# Side-chain changes in a minibinder against a YceI-like protein

The target was the lipid/polyisoprenoid-binding YceI-like domain-containing protein from Myxococcota.

Target sequence: MVRPMPRFTQNDAECRVYTFKEGLLSPIAHDLEIAVDRFHVEWDDARTRVEARFEATSLRVIHAMKDGKPSPGALSDRDKKKIESNIQDDVLETKRHRDVVFTSSAIEPEGDGYVIRGALELHGRKRDVQVRVAKEGAKWVATTTLHQPDFGVTPYSAMMGTLRIQPDVRVRVSAPA

Starting binder sequence: SREEVLRSARLLLRAFVRLAREQGIRFPEESLRRLLASFAAIIRRRSGLPTREEREAIARRILREFKKNRGWFKPEAYQ

Predicted starting complex, target first:
């Protein structure tokens, strides 16, 4: 029986996904900040292994972003729900791929933080990713960029390809230090 | 030619705007400029210029996609 590992969840940490518009119609569309409302991250005491699980069915559009800053009020609740449905049904197919799972293979010091390498299983595909962990004030902040096609995910597109979401999305997990 | 593509794109835009207006959807000038550029790009990718019937079909498809994806667009992009 494996001893319980230290962990944090959505109750004491945050997980955010950032999507970026592109294409000829991007000037009239939104960048987004999205929450993952259910997740956990676990590690051993010696910091030699990190595991994380995120429920893709818990994605929630928080608000639009403008010039890298929150633009609250630019999206109605109805618009947020439509986007969430598009992401879950058409992009990630969350009925078939509920969980996103990360398992570390290496944790190396970098400056005052870490670089973590590991396998991320997303959309039924497992790929190696790199996560940088740095201290920002009173928080540890893990960041990575995910290339959607690596996981067999076709970035969202509409209007016959003239509105697209960029293939790279940014992920940020923050927790108290 | 570039002139032919642009002329065809304006015809496609006219059809799209008409169909959208029938459903109570209107677009301000900035959105129309972006839509025109988008439609020109769509037409440029074709092996030939669309006929009138083909433009109607494309316009209906684009309007369907717009309505399905309304939340992805700024509220000031349409009325």
């Amino acid at each position: 029986m494996v001893r319980p590992m230290p962990r944090f969840t959505q109750n004491d940490a945050e997980c955010r996904v950032y999507t970026f518009k592109e294409g000829l119609l991007s000037p009239i569309a939104h960048d987004l900040e999205i929450a993952v409302d259910r997740f956990h991250v676990e590690w051993d005491d010696a910091r030699t292994r990190v595991e994380a699980r995120f429920e893709a069915t818990s994605l929630r559009v928080i608000h639009a972003m403008k010039d890298g800053k929150p633009s609250p009020g630019a999206l109605s609740d109805r618009d947020k729900k439509k986007i969430e449905s598009n992401i879950q049904d058409d992009v990630l197919e969350t009925k078939r791929h509920r969980d996103v799972v990360f398992t570390s293979s290496a944790i190396e010091p970098e400056g005052d933080g870490y670089v973590i390498r590991g396998a991320l299983e997303l959309h039924g595909r497992k790929r190696d990713v790199q996560v940088r962990v740095a201290k920002e004030g009173a928080k540890w902040v893990a960041t990575t960029t995910l290339h959607q096609p690596d996981f067999g995910v076709t970035p969202y597109s509409a209007m016959m390809g003239t509105l697209r979401i960029q293939p790279d999305v940014r992920v940020r997990v923050s927790a108290p230090a | 030619s570039r002139e032919e593509v642009l002329r065809s794109a304006r015809l496609l835009l006219r059809a799209f705007v008409r169909l959208a207006r029938e459903q109570g959807i209107r677009f301000p000038e900035e959105s129309l400029r972006r839509l025109l550029a988008s439609f020109a790009a769509i037409i440029r990718r074709r092996s030939g210029l669309p006929t009138r019937e083909e433009r109607e079909a494309i316009a209906r498809r684009i309007l369907r996609e717009f309505k399905k994806n309304r939340g992805w667009f700024k509220p000031e992009a349409y009325q």

Every structure here, and every gain, loss or lack of effect, was estimated by computation rather than measured.

1. The first round tried Leu35→Glu in binder helix 2, where the leucine rested against target Leu25. The change was predicted to destabilize the complex greatly. No reliable binding pose emerged, but a charged carboxylate was probably a poor partner for that nonpolar neighbour.

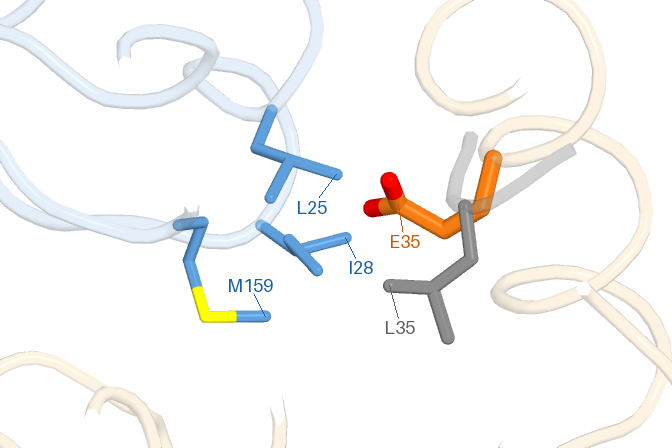
Leu35→Glu laid onto the parent's pose, with the old side chain gray, the new one orange and target Leu25, Ile28 and Met159 blue. Throughout, dashed lines are the polar contacts of just the one model drawn; the text goes by what most predictions agree on, which may be fewer bonds.

2. Trp72→Glu replaced a helix 3 residue that touched target Leu32, Ile83, Tyr156 and Ile165, hydrogen-bonded to Asn86 and paired backbones with His30. A large destabilization was predicted. The variant could not be placed confidently; presumably glutamate could not cover the hydrophobic surface that the indole had.

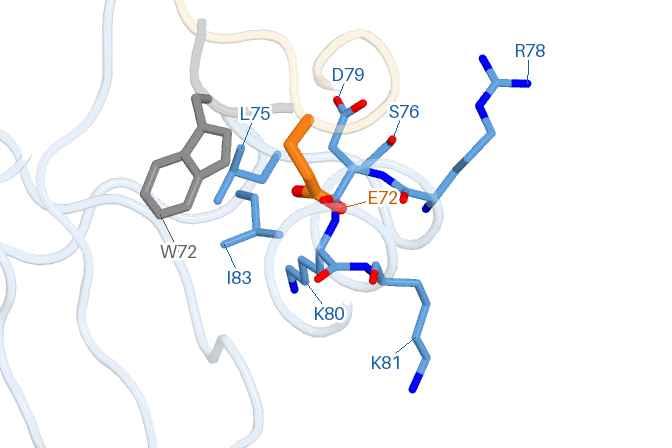
Trp72→Glu laid onto the parent's pose, with target residues including Leu75, Asp79 and Ile83.

3. Lys74→Glu reversed a charge in the binder loop after helix 3. The lysine lay against target Ile28, Ala29 and His30, bonded to the backbones of Pro27 and Ile28, and sat near the like-charged Lys21. The reversal was predicted to destabilize the complex. The pose was uncertain, but lysine's contacts may have outweighed any repulsion.

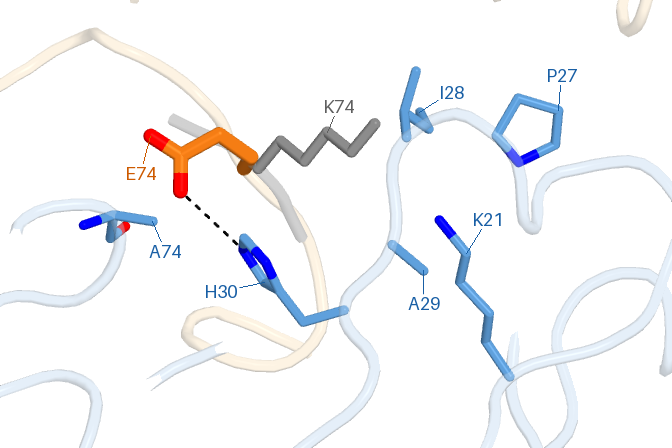
Lys74→Glu with target Lys21, Pro27, Ile28 and His30.

4. In the same loop, Phe73→Met removed a ring nestled among target Leu25, Ile28, Met159 and Leu163, at a position whose backbone bonded to His30. The complex was predicted to be destabilized, and no dependable pose was found. Methionine is also hydrophobic, so the ring's breadth and rigidity probably mattered.

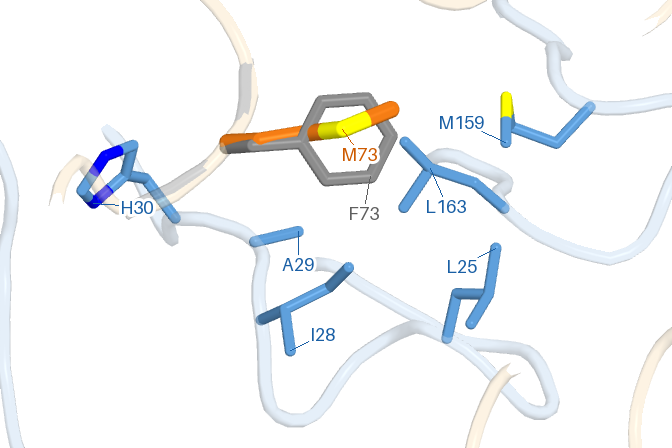
Phe73→Met with target Leu25, Ile28, Met159 and Leu163.

5. Glu65→Arg altered a helix 3 residue that touched target Met159 and hydrogen-bonded to the backbone there and at Met160. This was predicted to destabilize the complex severely, leaving the pose unresolved. A carboxylate can accept hydrogen bonds from backbone amides, a role arginine's side chain was unlikely to fill.

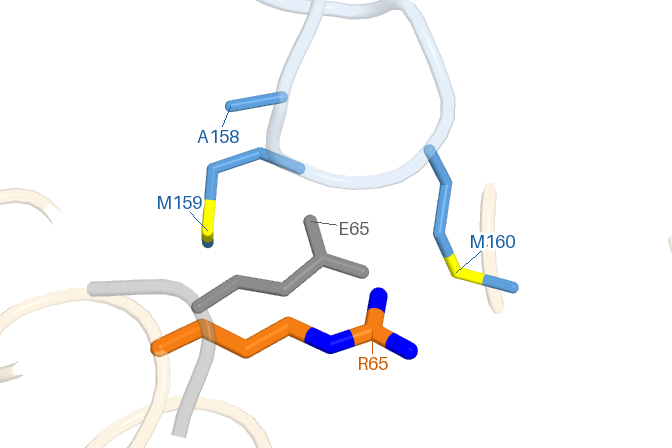
Glu65→Arg with target Ala158, Met159 and Met160.

6. Arg70→Phe changed a helix 3 position with no consistent target contact. It was predicted to destabilize the complex. The variant lacked a trustworthy pose, and the parent's contacts did not explain the loss.

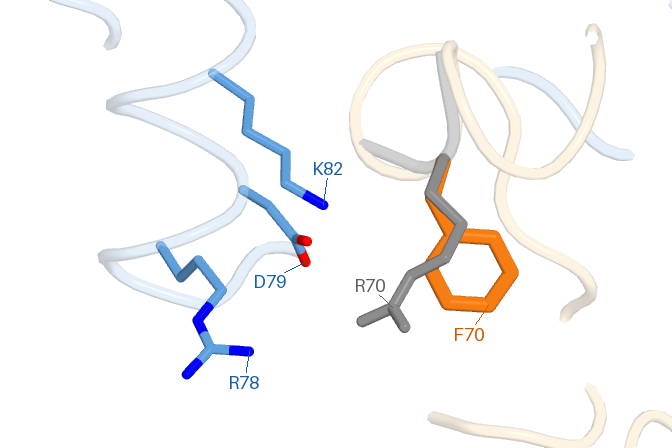
Arg70→Phe with target Arg78, Asp79 and Lys82.

7. Arg34→Ser shortened a helix 2 side chain that leaned on target Pro27. Predicted stability was essentially unchanged, and the parent was retained. Serine only grazed target Leu24, Leu25, Pro27 and Ile28, suggesting that arginine's contact had contributed little.

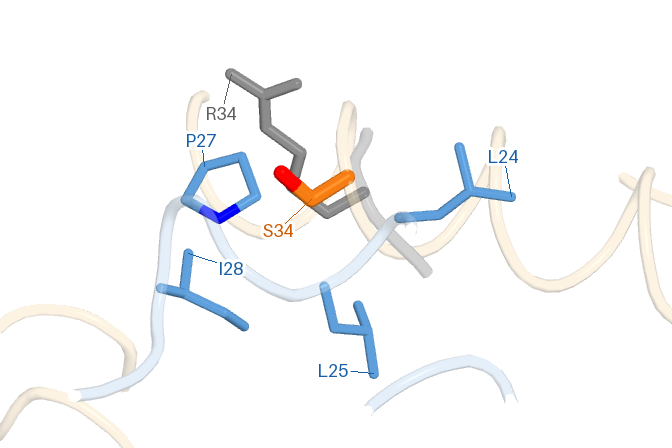
Arg34→Ser with target Leu24, Leu25, Pro27 and Ile28.

8. Ser38→Val came next, in helix 2, where serine sat against target Leu25 and Thr162. Valine was predicted to destabilize the complex. With no firm pose the reason remained tentative, but its branched side chain may have crowded the site or suited the helix poorly.

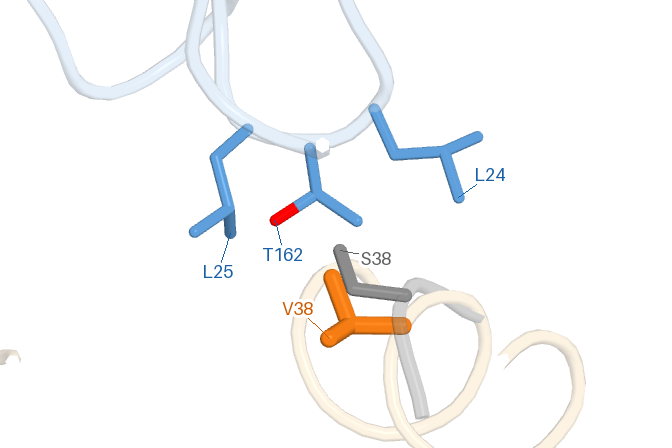
Ser38→Val with target Leu24, Leu25 and Thr162.

9. With the starting design still the parent, Ile62→Leu reshaped a helix 3 residue touching target Met159 and Met160. The change was predicted to stabilize the complex greatly, and this variant became the parent. Leucine touched the same methionines, so new partners did not explain the gain. A better fit or leucine's stronger preference for helices may have been responsible.

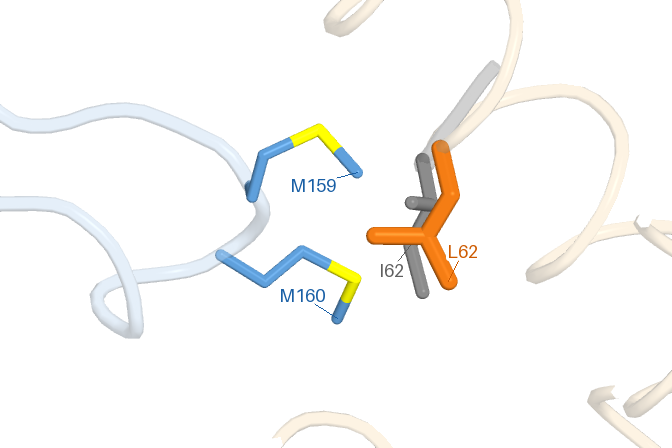
Ile62→Leu with target Met159 and Met160.

10. Gly71→Ala added a methyl group in helix 3, where glycine only brushed target His30, Leu75, Asp79 and Ile83. Predicted to stabilize the complex, it was carried forward. Alanine settled against Asp79, Lys82 and Ile83 on a target helix, and binder Trp72 gained packing against target Asn86. The methyl probably filled a small gap while steadying its own helix.

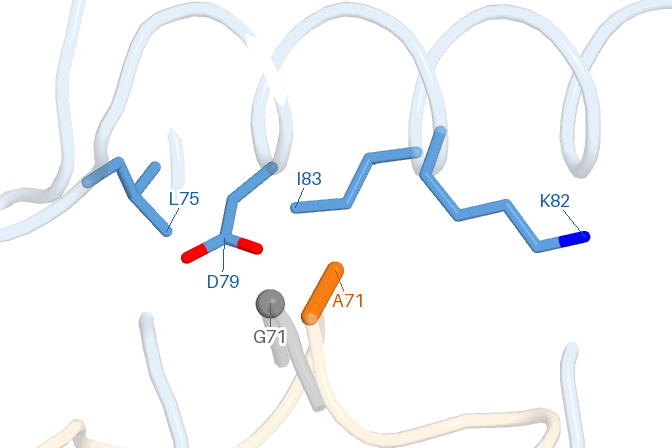
Gly71→Ala with target Leu75, Asp79, Lys82 and Ile83.

11. Ala71→Val enlarged the side chain that now met target Asp79, Lys82 and Ile83. Strong destabilization was predicted, so alanine stayed. Valine kept those neighbours, but binder Trp72 lost its hydrogen bond to target Asn86 and its packing against Asn86 and Ile87. The extra bulk seemed to disturb the seating of the adjacent tryptophan.

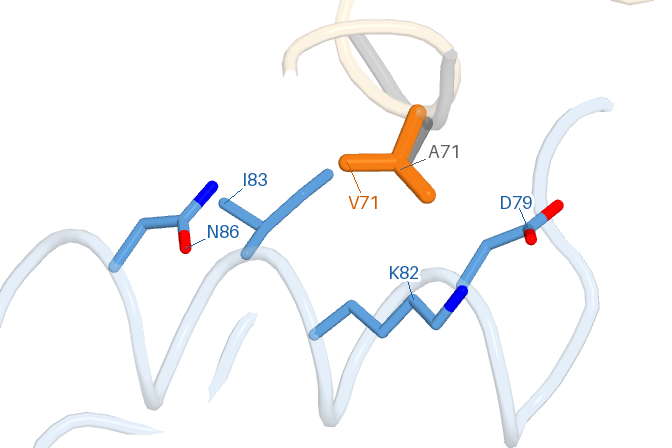
Ala71→Val with target Asp79, Lys82, Ile83 and Asn86.

12. Asn69→Tyr replaced a helix 3 residue that hydrogen-bonded to target Tyr156 and lay against it and Ala158. The swap was predicted to destabilize the complex. Tyrosine still touched both, reached target Asn86 and bonded to Asp90, but the bond to Tyr156 was gone. The compact original interaction was apparently worth more than the added contacts.

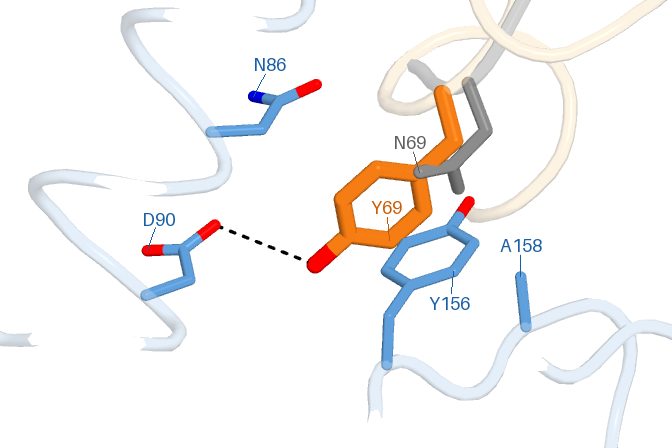
Asn69→Tyr with target Asn86, Asp90, Tyr156 and Ala158.

13. This round tried Ser38→Arg, returning to the serine beside target Leu25 and Thr162. The complex was predicted to be heavily destabilized. Arginine touched target Leu24 and Thr162 and bonded to the Met160 backbone, while binder Phe27 and Pro28 reached target Ile28 and binder Arg34 reached target Leu24. However, binder Ile42 lost contact with target Met160 and Thr162, and binder Arg45 lost its bond to Met160. The long side chain probably displaced helix 2.

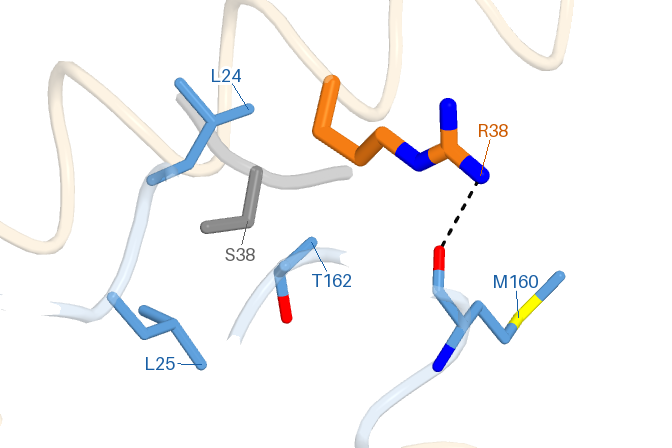
Ser38→Arg with target Leu24, Leu25, Met160 and Thr162.

14. Ser38→Ala removed the hydroxyl from that same serine, next to target Leu25 and Thr162. This was predicted to stabilize the complex and was kept in the parent. Alanine retained both contacts, so the benefit likely came from a small, helix-friendly side chain with no polar group to bury.

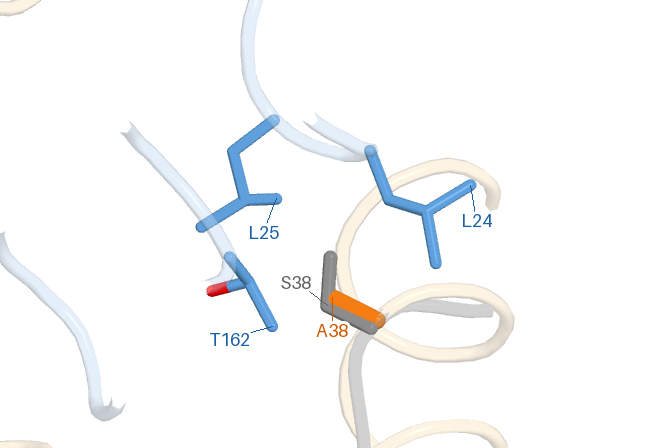
Ser38→Ala with target Leu24, Leu25 and Thr162.

15. Glu65→Asp shortened the acid that rested on target Met159 and bonded to the backbones of Met159 and Met160. Stabilization was predicted, making this the new parent. Aspartate kept the packing and bond at Met159 but lost the bond to Met160, so the contacts alone did not explain the result. A shorter side chain may have cost less flexibility to hold in place.

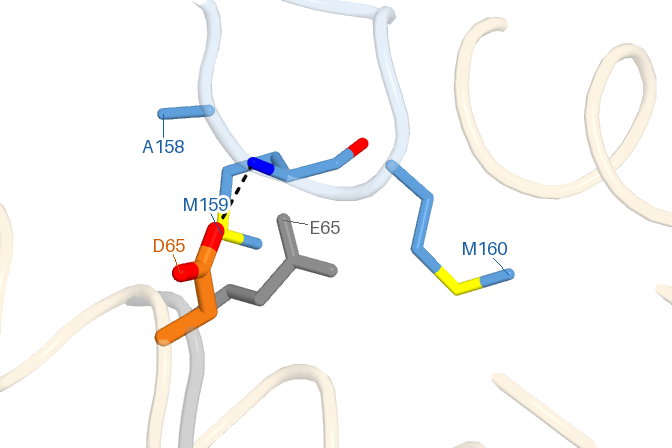
Glu65→Asp with target Ala158, Met159 and Met160.

16. Ala37→Pro changed a helix 2 residue that hardly reached target Leu24. Proline was predicted to destabilize the complex. Its contact was just as faint, pointing to an effect within the binder, since proline lacks the amide hydrogen that a helix uses for backbone bonding.

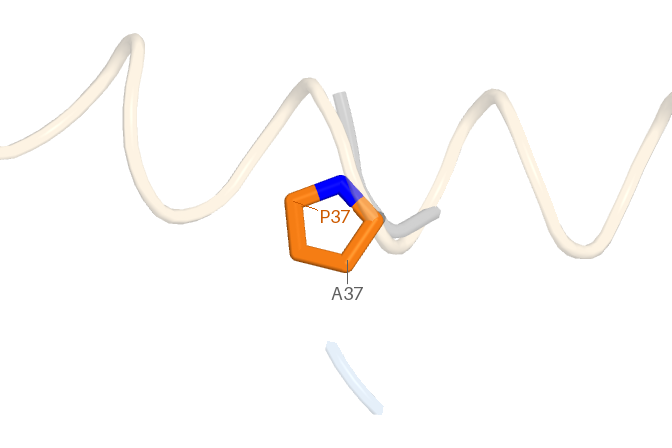
Ala37→Pro, with no target residue near enough to be drawn.

17. Ala38→Tyr put an aromatic ring where alanine met target Leu25 and Thr162. It was predicted to destabilize the complex sharply. Tyrosine touched target Thr162 and bonded to the Met159 backbone, but left Leu25. Binder Phe16 lost contact with target Met159, binder Ile42 with target Thr162, and binder Arg45 lost its bond to target Met160. As with arginine, the site appeared too tight.

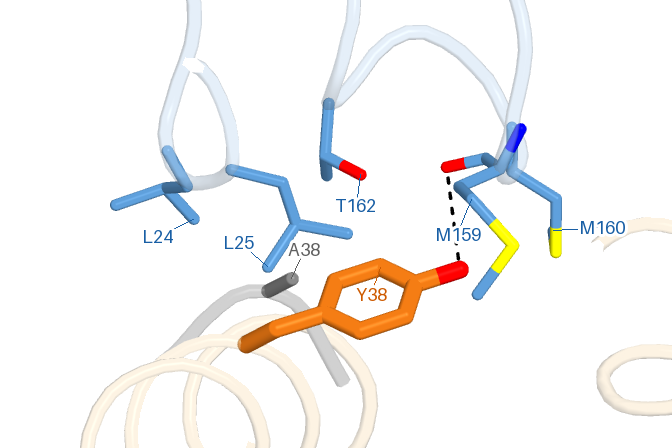
Ala38→Tyr with target Leu25, Met159, Met160 and Thr162.

18. Lys68→Asn removed a helix 3 charge that only skimmed target Lys82 and Asp90. The predicted effect on stability was neutral, and the change was not kept. Asparagine made just a glancing contact with Lys82, consistent with a peripheral position.

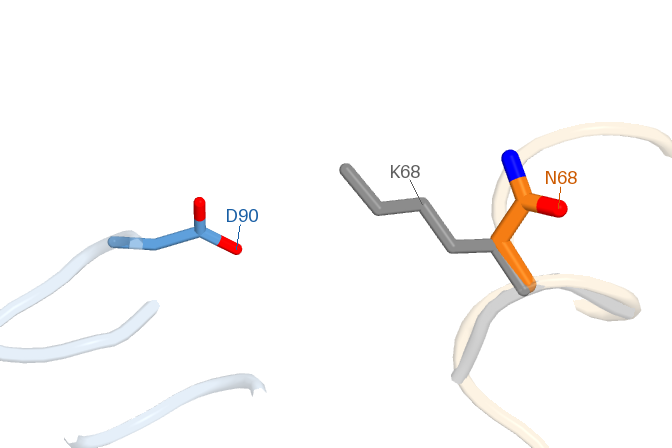
Lys68→Asn with target Asp90.

The best design combined Ser38→Ala, Ile62→Leu, Glu65→Asp and Gly71→Ala. Together these were predicted to stabilize the complex greatly relative to the start, and the interface was modelled with confidence.

Final binder sequence: SREEVLRSARLLLRAFVRLAREQGIRFPEESLRRLLAAFAAIIRRRSGLPTREEREAIARRLLRDFKKNRAWFKPEAYQ

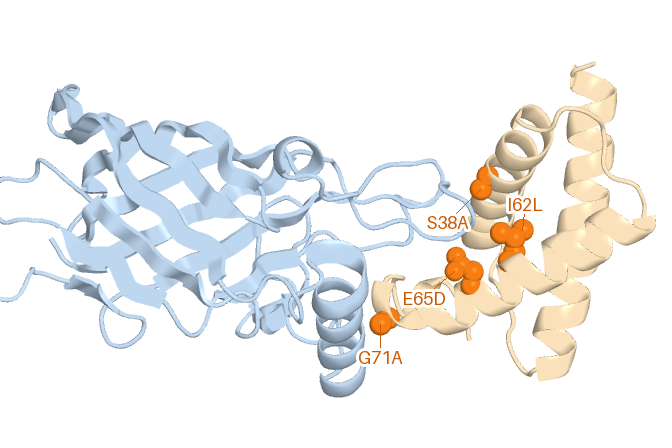
The whole final complex, with the target pale blue, the binder pale orange and side chains that differ from the start as orange spheres.

Overall, the predictions favored aromatic anchors at binder Trp72 and Phe73, with binder Leu35 against target Leu25 and binder Lys74 along the target loop from Pro27 to His30. Around target Met159 and Met160, the preferred design placed nonpolar Leu62, supported by Phe16, Ile42 and Phe66, which were never varied. It also held that loop's backbone through binder Arg45 and a short acid at position 65, and bonded to target Tyr156 through binder Asn69.

At the close-fitting binder positions 38 and 71, the predictions favored alanine and penalized branched or bulky replacements. They also argued against glutamate at 35, 72 or 74, methionine at 73, arginine at 65, aromatic rings at 69 or 70, and proline at 37. Small adjustments that preserved the surrounding packing were favored over larger side chains that gained contacts at the expense of existing ones.